User: The target is a pseudouridine synthase from Bacillota, an enzyme that converts uridine in RNA to pseudouridine.

Its sequence is: MGKIRLDKCLADMGLGTRSEVKKLLKTKQVTVNGETVTKPELKVDPDTDEILSSGEKVAYEDFEYYMLNKPQGVVSATEDNRDKTVLDCIPSRKRKDLFPVGRLDKDTEGLLLITNDGDLAHRLLSPKKHVDKTYFVRLRDELTEEDCKKLCEGVDIGEKNPTLPAVVTKTKEESRQCCITIREGKFHQVKRMFAAVDNEVVYLKRLSMGSLILDKTLEPGQYRKLSGEEIERLKNNA

My starting design, a 75-residue minibinder, is: HNENEVRIDNVDVFANGKLVQKIKVVKIGYISTAYADGIPILKERVSDGDTDEINFYLHLTYLMKKIIKLREALQ

A model of the two together, with the target as the first chain:
């Protein structure tokens, strides 16, 4: 990465607006390579220079990647006048241009990728790529073997074509639940698929998207950054 | 469940409009082992609670998706 202005670096990393950052610099609490700096226009190299604000390292990041276990009651949007958003679940976020990759319904729980990597998001959401998504589903009614065969072959949900082939995994001992892997992301697709077999989804949780698997240690509403390996697998397989 | 209890779940995997695999999950204490055609294909510690059980199903589903894709490629 090339050199950038110190005030831009600090602002991009969430320490304030450009104006607030200039004020912060005058407090003499920012150092670059151990030297106190007050000039907002100073050029720094985020990759090689050590920048501290009040003793804490400031790491400039072009891109951020978060895994959220989205809780019920939260909308998949960057802003909303009435409801808490998925971004409100990530108070430690630094980039201001983060967005959810895809959407989960307000009452749907589970894996949501949040990033500012537009190329990755576009590839993951592309209908041509047929990125797999696996959900855990609880149902109002018993799910029969015949229903499972219909779901995995394809069902009419009111779109031009039937749903693409899916994989259904069902325990005989749990008659009202299953895991389903779909290869597309039509509006409310999983809910509409089960409606097509005269059933109703009462609980829905996304467990995976492509190579990204929800971390089991995350409770609903909790999040973490993706590892470098998770990021690379998403980029290579998307 | 308790550590001495043995439980068996029967899992059906559907793809391509049909049942493509039957799996037996043998649960002994906190260890779950999934068998396909008598061969152990997945073994994990599954403590009490929905999270670990759901993750076992996820891992099983993911594994079966890979196996199904491989079988199709070899035909």

Where does it sit?

Expert: The binder's first strand pairs with the target's strand edge from V168 to K172. Its helix lies across the adjoining sheet, around target F136 and L207, with charged residues at the rim. Positions up to 75 here are the binder's, and higher ones the target's. All structures and outcomes are computed, not measured, with each effect drawn from comparing predicted interfaces.

User: Binder D52, in the helix, forms a salt bridge with target K216. What does D52Q do?

Expert: The variant is far less likely to bind, by the model, and cannot be placed reliably on the target. Glutamine is uncharged, so losing the salt bridge is a plausible cause.

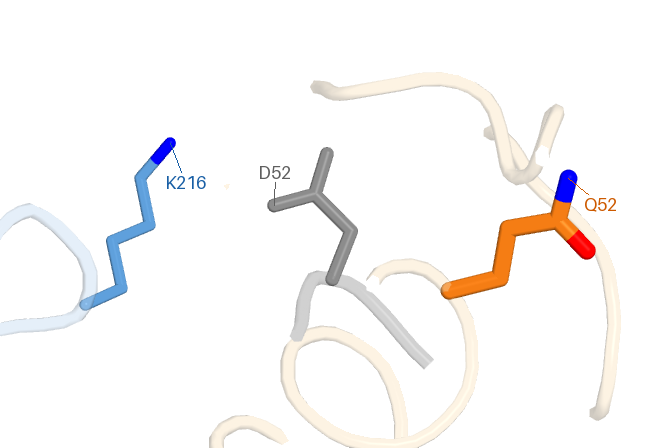
D52Q beside target K216, with the old side chain gray, the new one orange and the target's residues blue. Each close-up shows one of several predicted models, with close polar atoms joined by dashes; only those that persist from model to model count as bonds in the text.

User: Nearby, D50 pairs with target R138. What about D50E?

Expert: Predicted binding is essentially unchanged, so the starting design stays. Glutamate makes the same salt bridge, suggesting that either length of acid serves.

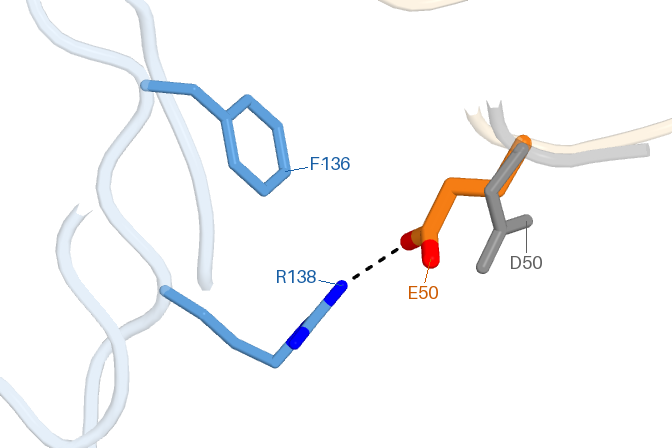
D50E with target F136 and R138.

User: On the first strand, D9 rests against target T171, close to E173. How does D9K fare?

Expert: The modelled interaction gets stronger, making this the best design so far. K9 keeps the T171 contact and forms a salt bridge with target E174, while binder Y62 gains a hydrogen bond to the backbone of target G210. Replacing repulsion with attraction beside this acidic loop probably explains the gain.

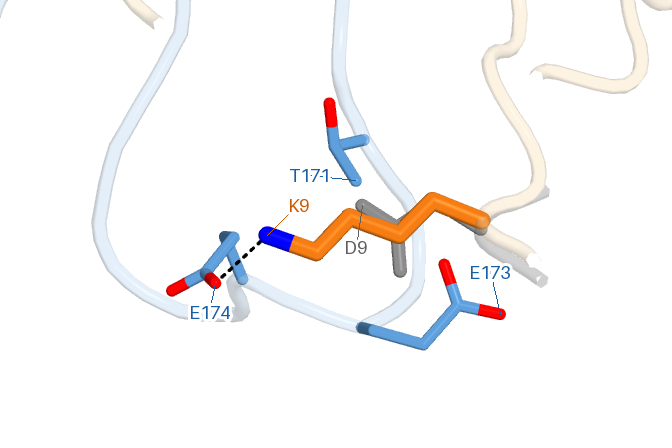
D9K with target T171, E173 and E174.

User: With K9 carried forward, consider F14H, K18L and I54Y. F14 nestles among target E145, C148, K149, C152 and V168, K18 grazes K149 and C152, and I54 lies on F136 and L207.

Expert: Predicted binding is greatly reduced. H14 keeps the backbone hydrogen bond to target V168 but packs less widely, L18 only skims C152, and Y54 trades L207 for K205. Poorer hydrophobic packing is a likely cause, though no single mutation can be blamed.

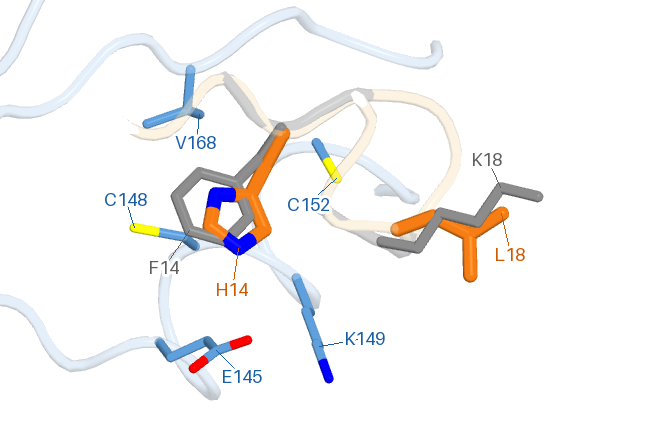
F14H and K18L with target E145, C148, K149, C152 and V168.

User: V11 touches target T171. What happens with V11L?

Expert: It is predicted to destabilize the complex considerably. Leucine reaches target T169 and K170 as well, but binder K9 loses its packing against T171, and N10 against K172. The larger side chain may disturb the paired strands, which favor β-branched residues like valine.

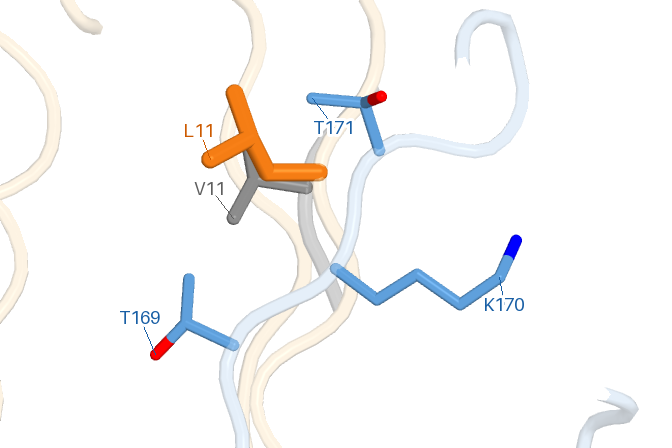
V11L with target T169, K170 and T171.

User: N10 pairs its backbone with target K172 and hydrogen-bonds to E173. And N10R?

Expert: The modelled interaction is about the same, so N10 stays. Arginine preserves the backbone bonds and makes a salt bridge with target E173, perhaps worth no more than the hydrogen bond it replaces.

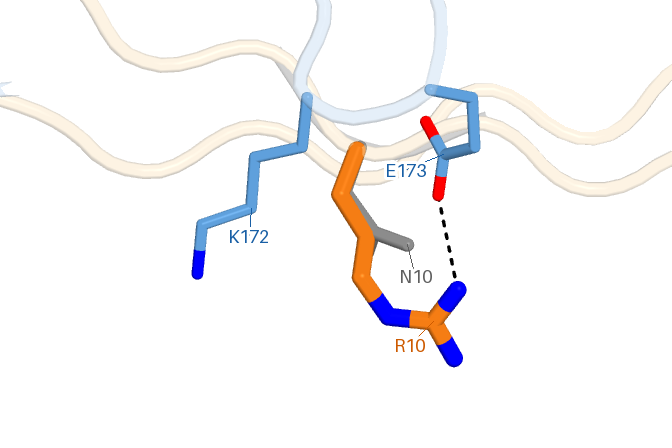
N10R with target K172 and E173.

User: What about F14I, G17L and L58Y? F14 sits between the target's helix and V168, loop residue G17 brushes K149, C152 and E153, and L58 contacts T134, L207 and I213.

Expert: By the model, this variant is much less likely to bind. It has no dependable placement from which to read contacts. Reshaping two hydrophobic anchors and a loop glycine at once may spoil the fit.

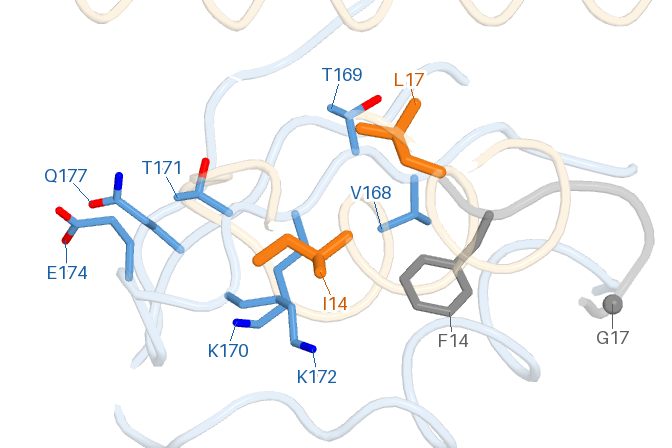
F14I and G17L, overlaid on the earlier design's pose, with target V168 through K172.

User: Next come K9M, A15S and G17S. K9 bridges to target E174, A15 lightly touches C152, A166 and V167, and G17 skirts the target's helix.

Expert: Together they are expected to hurt badly. M9 loses the salt bridge and T171 packing, S15 keeps alanine's faint contacts, and S17 presses on target E153. The lost charge or the lost glycine could each contribute.

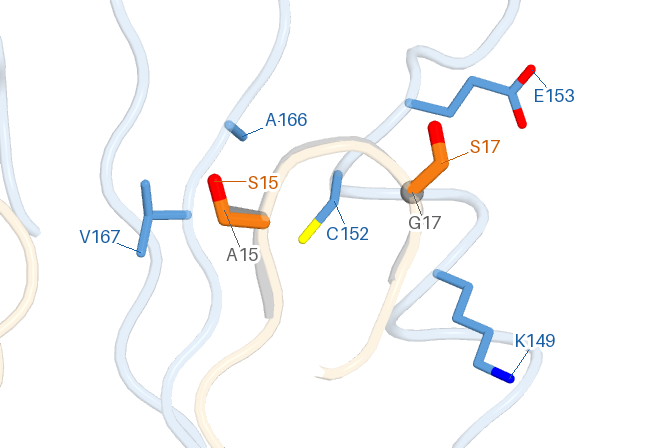
G17S and A15S with target K149, C152, E153, A166 and V167.

User: In the helix, T61 hydrogen-bonds to target T169. What does T61R give?

Expert: The modelled interaction gets much weaker. Arginine lies against target T134, and the hydrogen bond is gone. A long, charged side chain probably fits poorly where helix meets sheet.

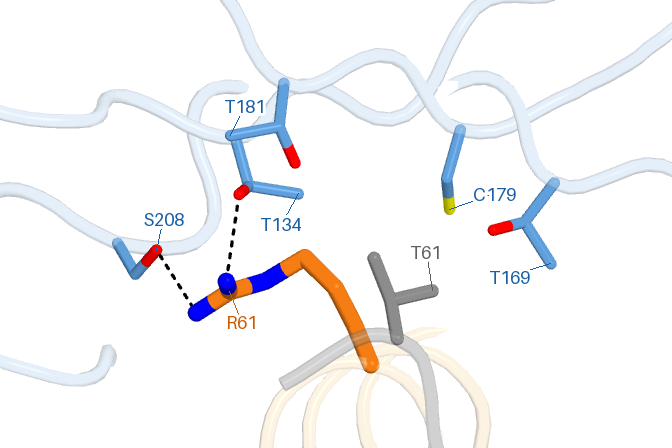
T61R with target T134, T169, C179, T181 and S208.

User: And G17R alone, where glycine just brushes target K149, C152 and E153?

Expert: Predicted binding falls sharply. R17 meets target E153 without forming a salt bridge, and binder K9 and V11 lose their packing against T171. The loop may need glycine's backbone freedom to keep the first strand seated.

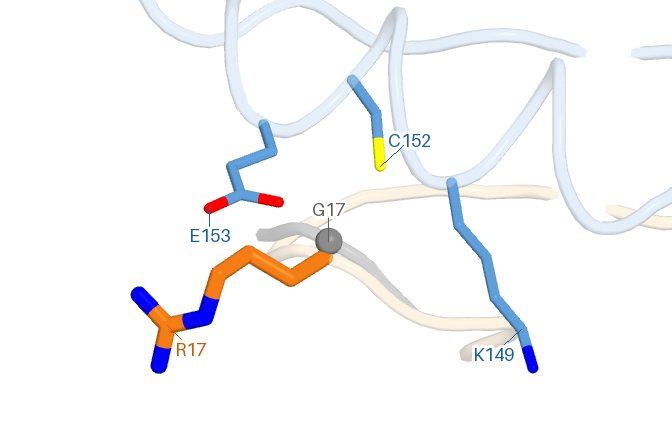
G17R with target K149, C152 and E153.

User: How about D12P, L19I and D50E? D12 pairs its backbone with target K170, L19 grazes E145 and K149, and D50 has no consistent contact in the best design so far.

Expert: The combination is predicted to destabilize the complex severely. I19 contacts target E145 and E50 bridges to R138, but the backbone bonds from binder position 12 to K170 and from N10 to K172 vanish. Proline lacks the amide hydrogen used in strand pairing, making it the main suspect, although its effect is not isolated.

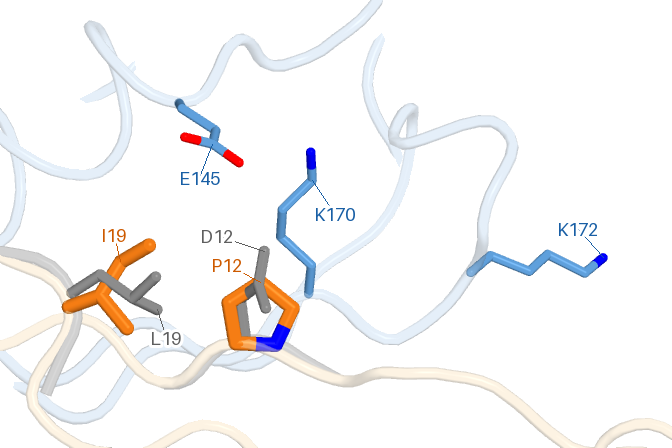
D12P and L19I with target E145, K170 and K172.

User: Take F14L, N16Y and L58Y. F14 spans the target's helix and V168, loop residue N16 skims C152, and L58 covers T134, L207 and I213.

Expert: Binding becomes far less likely, by the model, with no trustworthy arrangement of the complex. Both variants that combine L58Y with a replacement of F14 behave this way, which points to those positions without separating them.

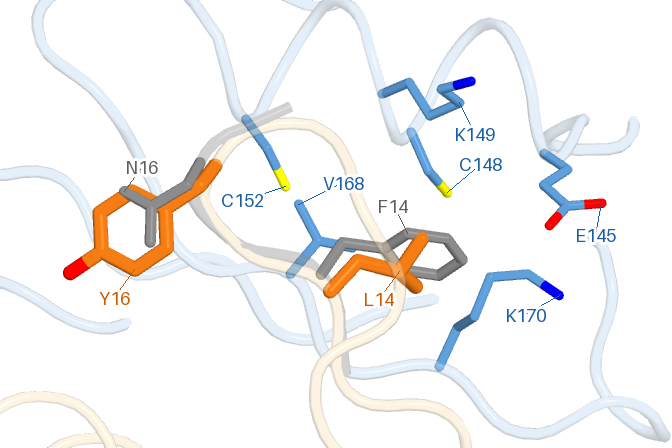
F14L and N16Y with target E145, C148, K149, C152, V168 and K170.

User: Helix residue K65 forms a salt bridge with target D132 and leans on T181. What does K65V do?

Expert: Predicted binding is greatly improved, and V65 joins K9 in the best design so far. Valine packs against target V167 and T181, while binder T61 gains packing with T169 and C179, and I68 with V167. A compact nonpolar residue seems to let the helix settle onto the sheet, outweighing the loss of the salt bridge and of Y62's bond to target G210.

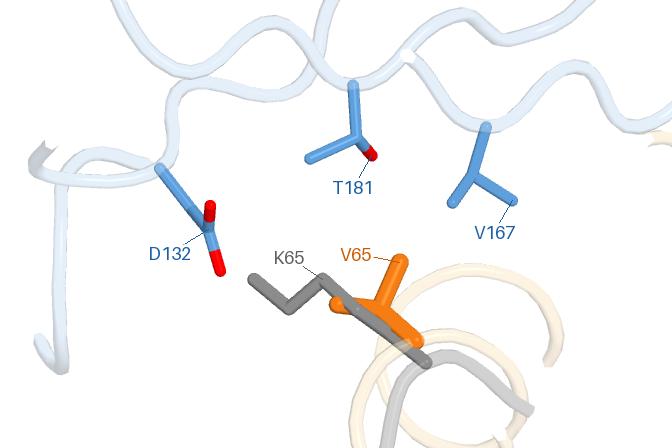
K65V with target D132, V167 and T181.

User: Now A15G, Y57N and L58P. A15 has faint contacts around target A166. Y57 rests on F136, T169, C178 and C179 and hydrogen-bonds to the backbone of T169 and T171, while L58 touches T134 and L207.

Expert: The modelled interaction weakens drastically. The binder shifts, N57 and P58 make no lasting contact, and G15 only grazes target V168. Binder K9 and N10 lose interactions too. Proline probably disrupts the helix, though the other mutations may share the blame.

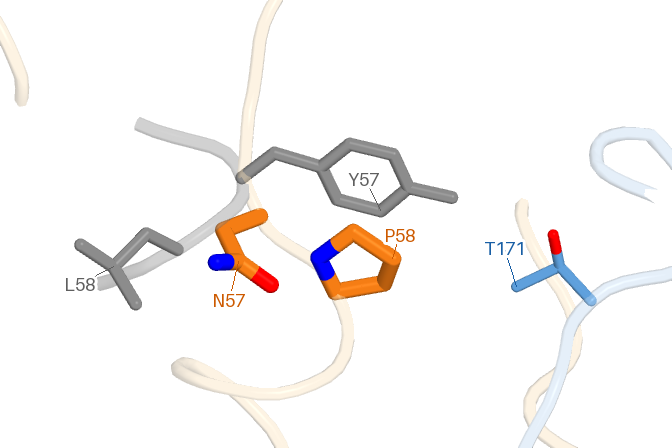
Y57N and L58P, with the old binder overlaid on the new pose, near target T171.

User: What of G49S, D50E and Y57M? Loop residue G49 has no regular target partner, D50 now just reaches R138, and Y57 has that broad contact with the sheet.

Expert: They are predicted to stabilize the complex, and all three enter the best design so far. S49 still has no partner, E50 forms a salt bridge with target R138, and M57 only brushes T169, T171 and C179. The bridge may help, but D50E alone was neutral earlier and methionine gives up contacts, so the interface does not clearly explain the gain.

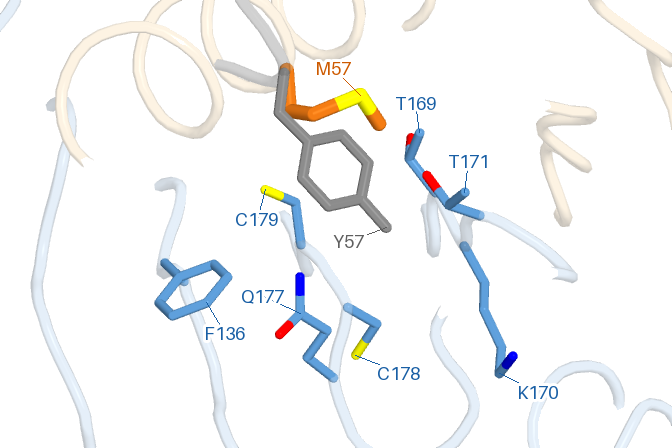
Y57M with target F136, T169, T171, C178 and C179.

User: N10 still bonds to target K172 and E173. How does N10E compare?

Expert: Predicted binding holds level, and the mutation is not kept. Glutamate retains the backbone bonds and swaps a side-chain hydrogen bond to target E173 for a salt bridge with K172. As with arginine, the backbone appears to matter most.

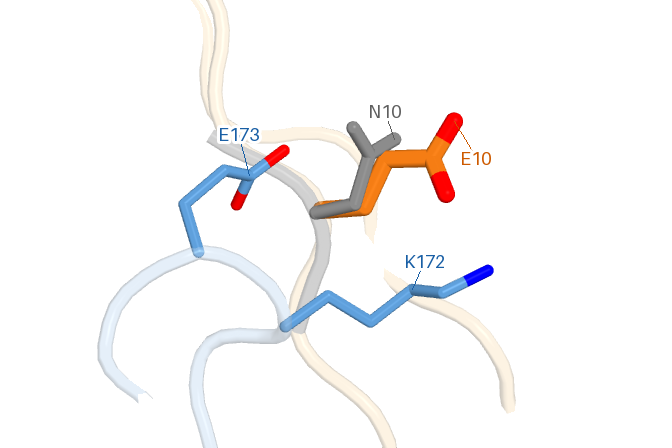
N10E with target K172 and E173.

User: D12 pairs with target K170, touches K172 and lies near E145. What about D12E?

Expert: It is expected to neither help nor hurt, so D12 remains. E12 no longer packs against target K172, but the backbone bond and the like charge near E145 both persist, which may be why little changes.

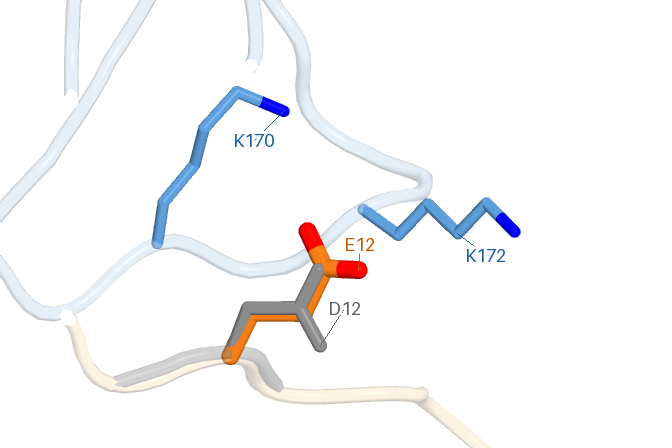
D12E with target K170 and K172.

User: K9 contacts target T171 and bridges to E174. What does K9R change?

Expert: The variant is about as likely to bind, by the model, and K9 stays. Arginine lies against target T171 and E173 without the E174 bridge. This suggests that a compatible charge near the acidic loop matters more than one particular pairing.

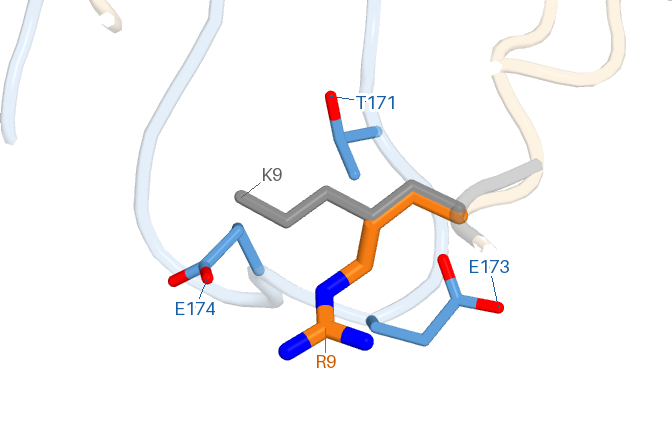
K9R with target T171, E173 and E174.

User: Which design is best overall?

Expert: The one carrying D9K, G49S, D50E, Y57M and K65V. Its predicted binding is greatly improved over the start, and its interface is modelled with confidence.

Its sequence is: HNENEVRIKNVDVFANGKLVQKIKVVKIGYISTAYADGIPILKERVSDSETDEINFMLHLTYLMVKIIKLREALQ

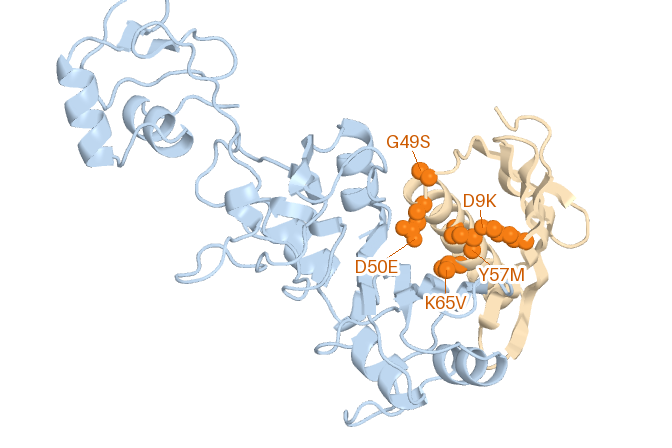
The whole final complex, with the target pale blue, the binder pale orange and side chains that differ from the start as orange spheres.

User: What does this target want from a binder?

Expert: The predictions favor a strand whose backbone at positions 10, 12 and 14 pairs with target K172, K170 and V168. Along it, they favor a positive residue at 9, valine at 11 and phenylalanine at 14, followed by glycine at 17 in the loop. Position 10 accepts varied polar side chains, and 12 either acid.

On the helix, they favor hydrophobic I54 and L58 over target F136, L207 and I213, a small hydrogen-bonding T61 beside T169, and a compact nonpolar residue at 65 against V167 and T181. At the rim, an acid at 52 facing target K216 appears important, while binder E50 pairs with R138 and K69 with D132.

They disfavor an acid at 9, leucine at 11, arginine at 17 or 61, and a neutral glutamine at 52. Proline in the contacting strand or helix and replacements of F14, I54 or L58 also look risky, though that evidence comes only from combined mutations.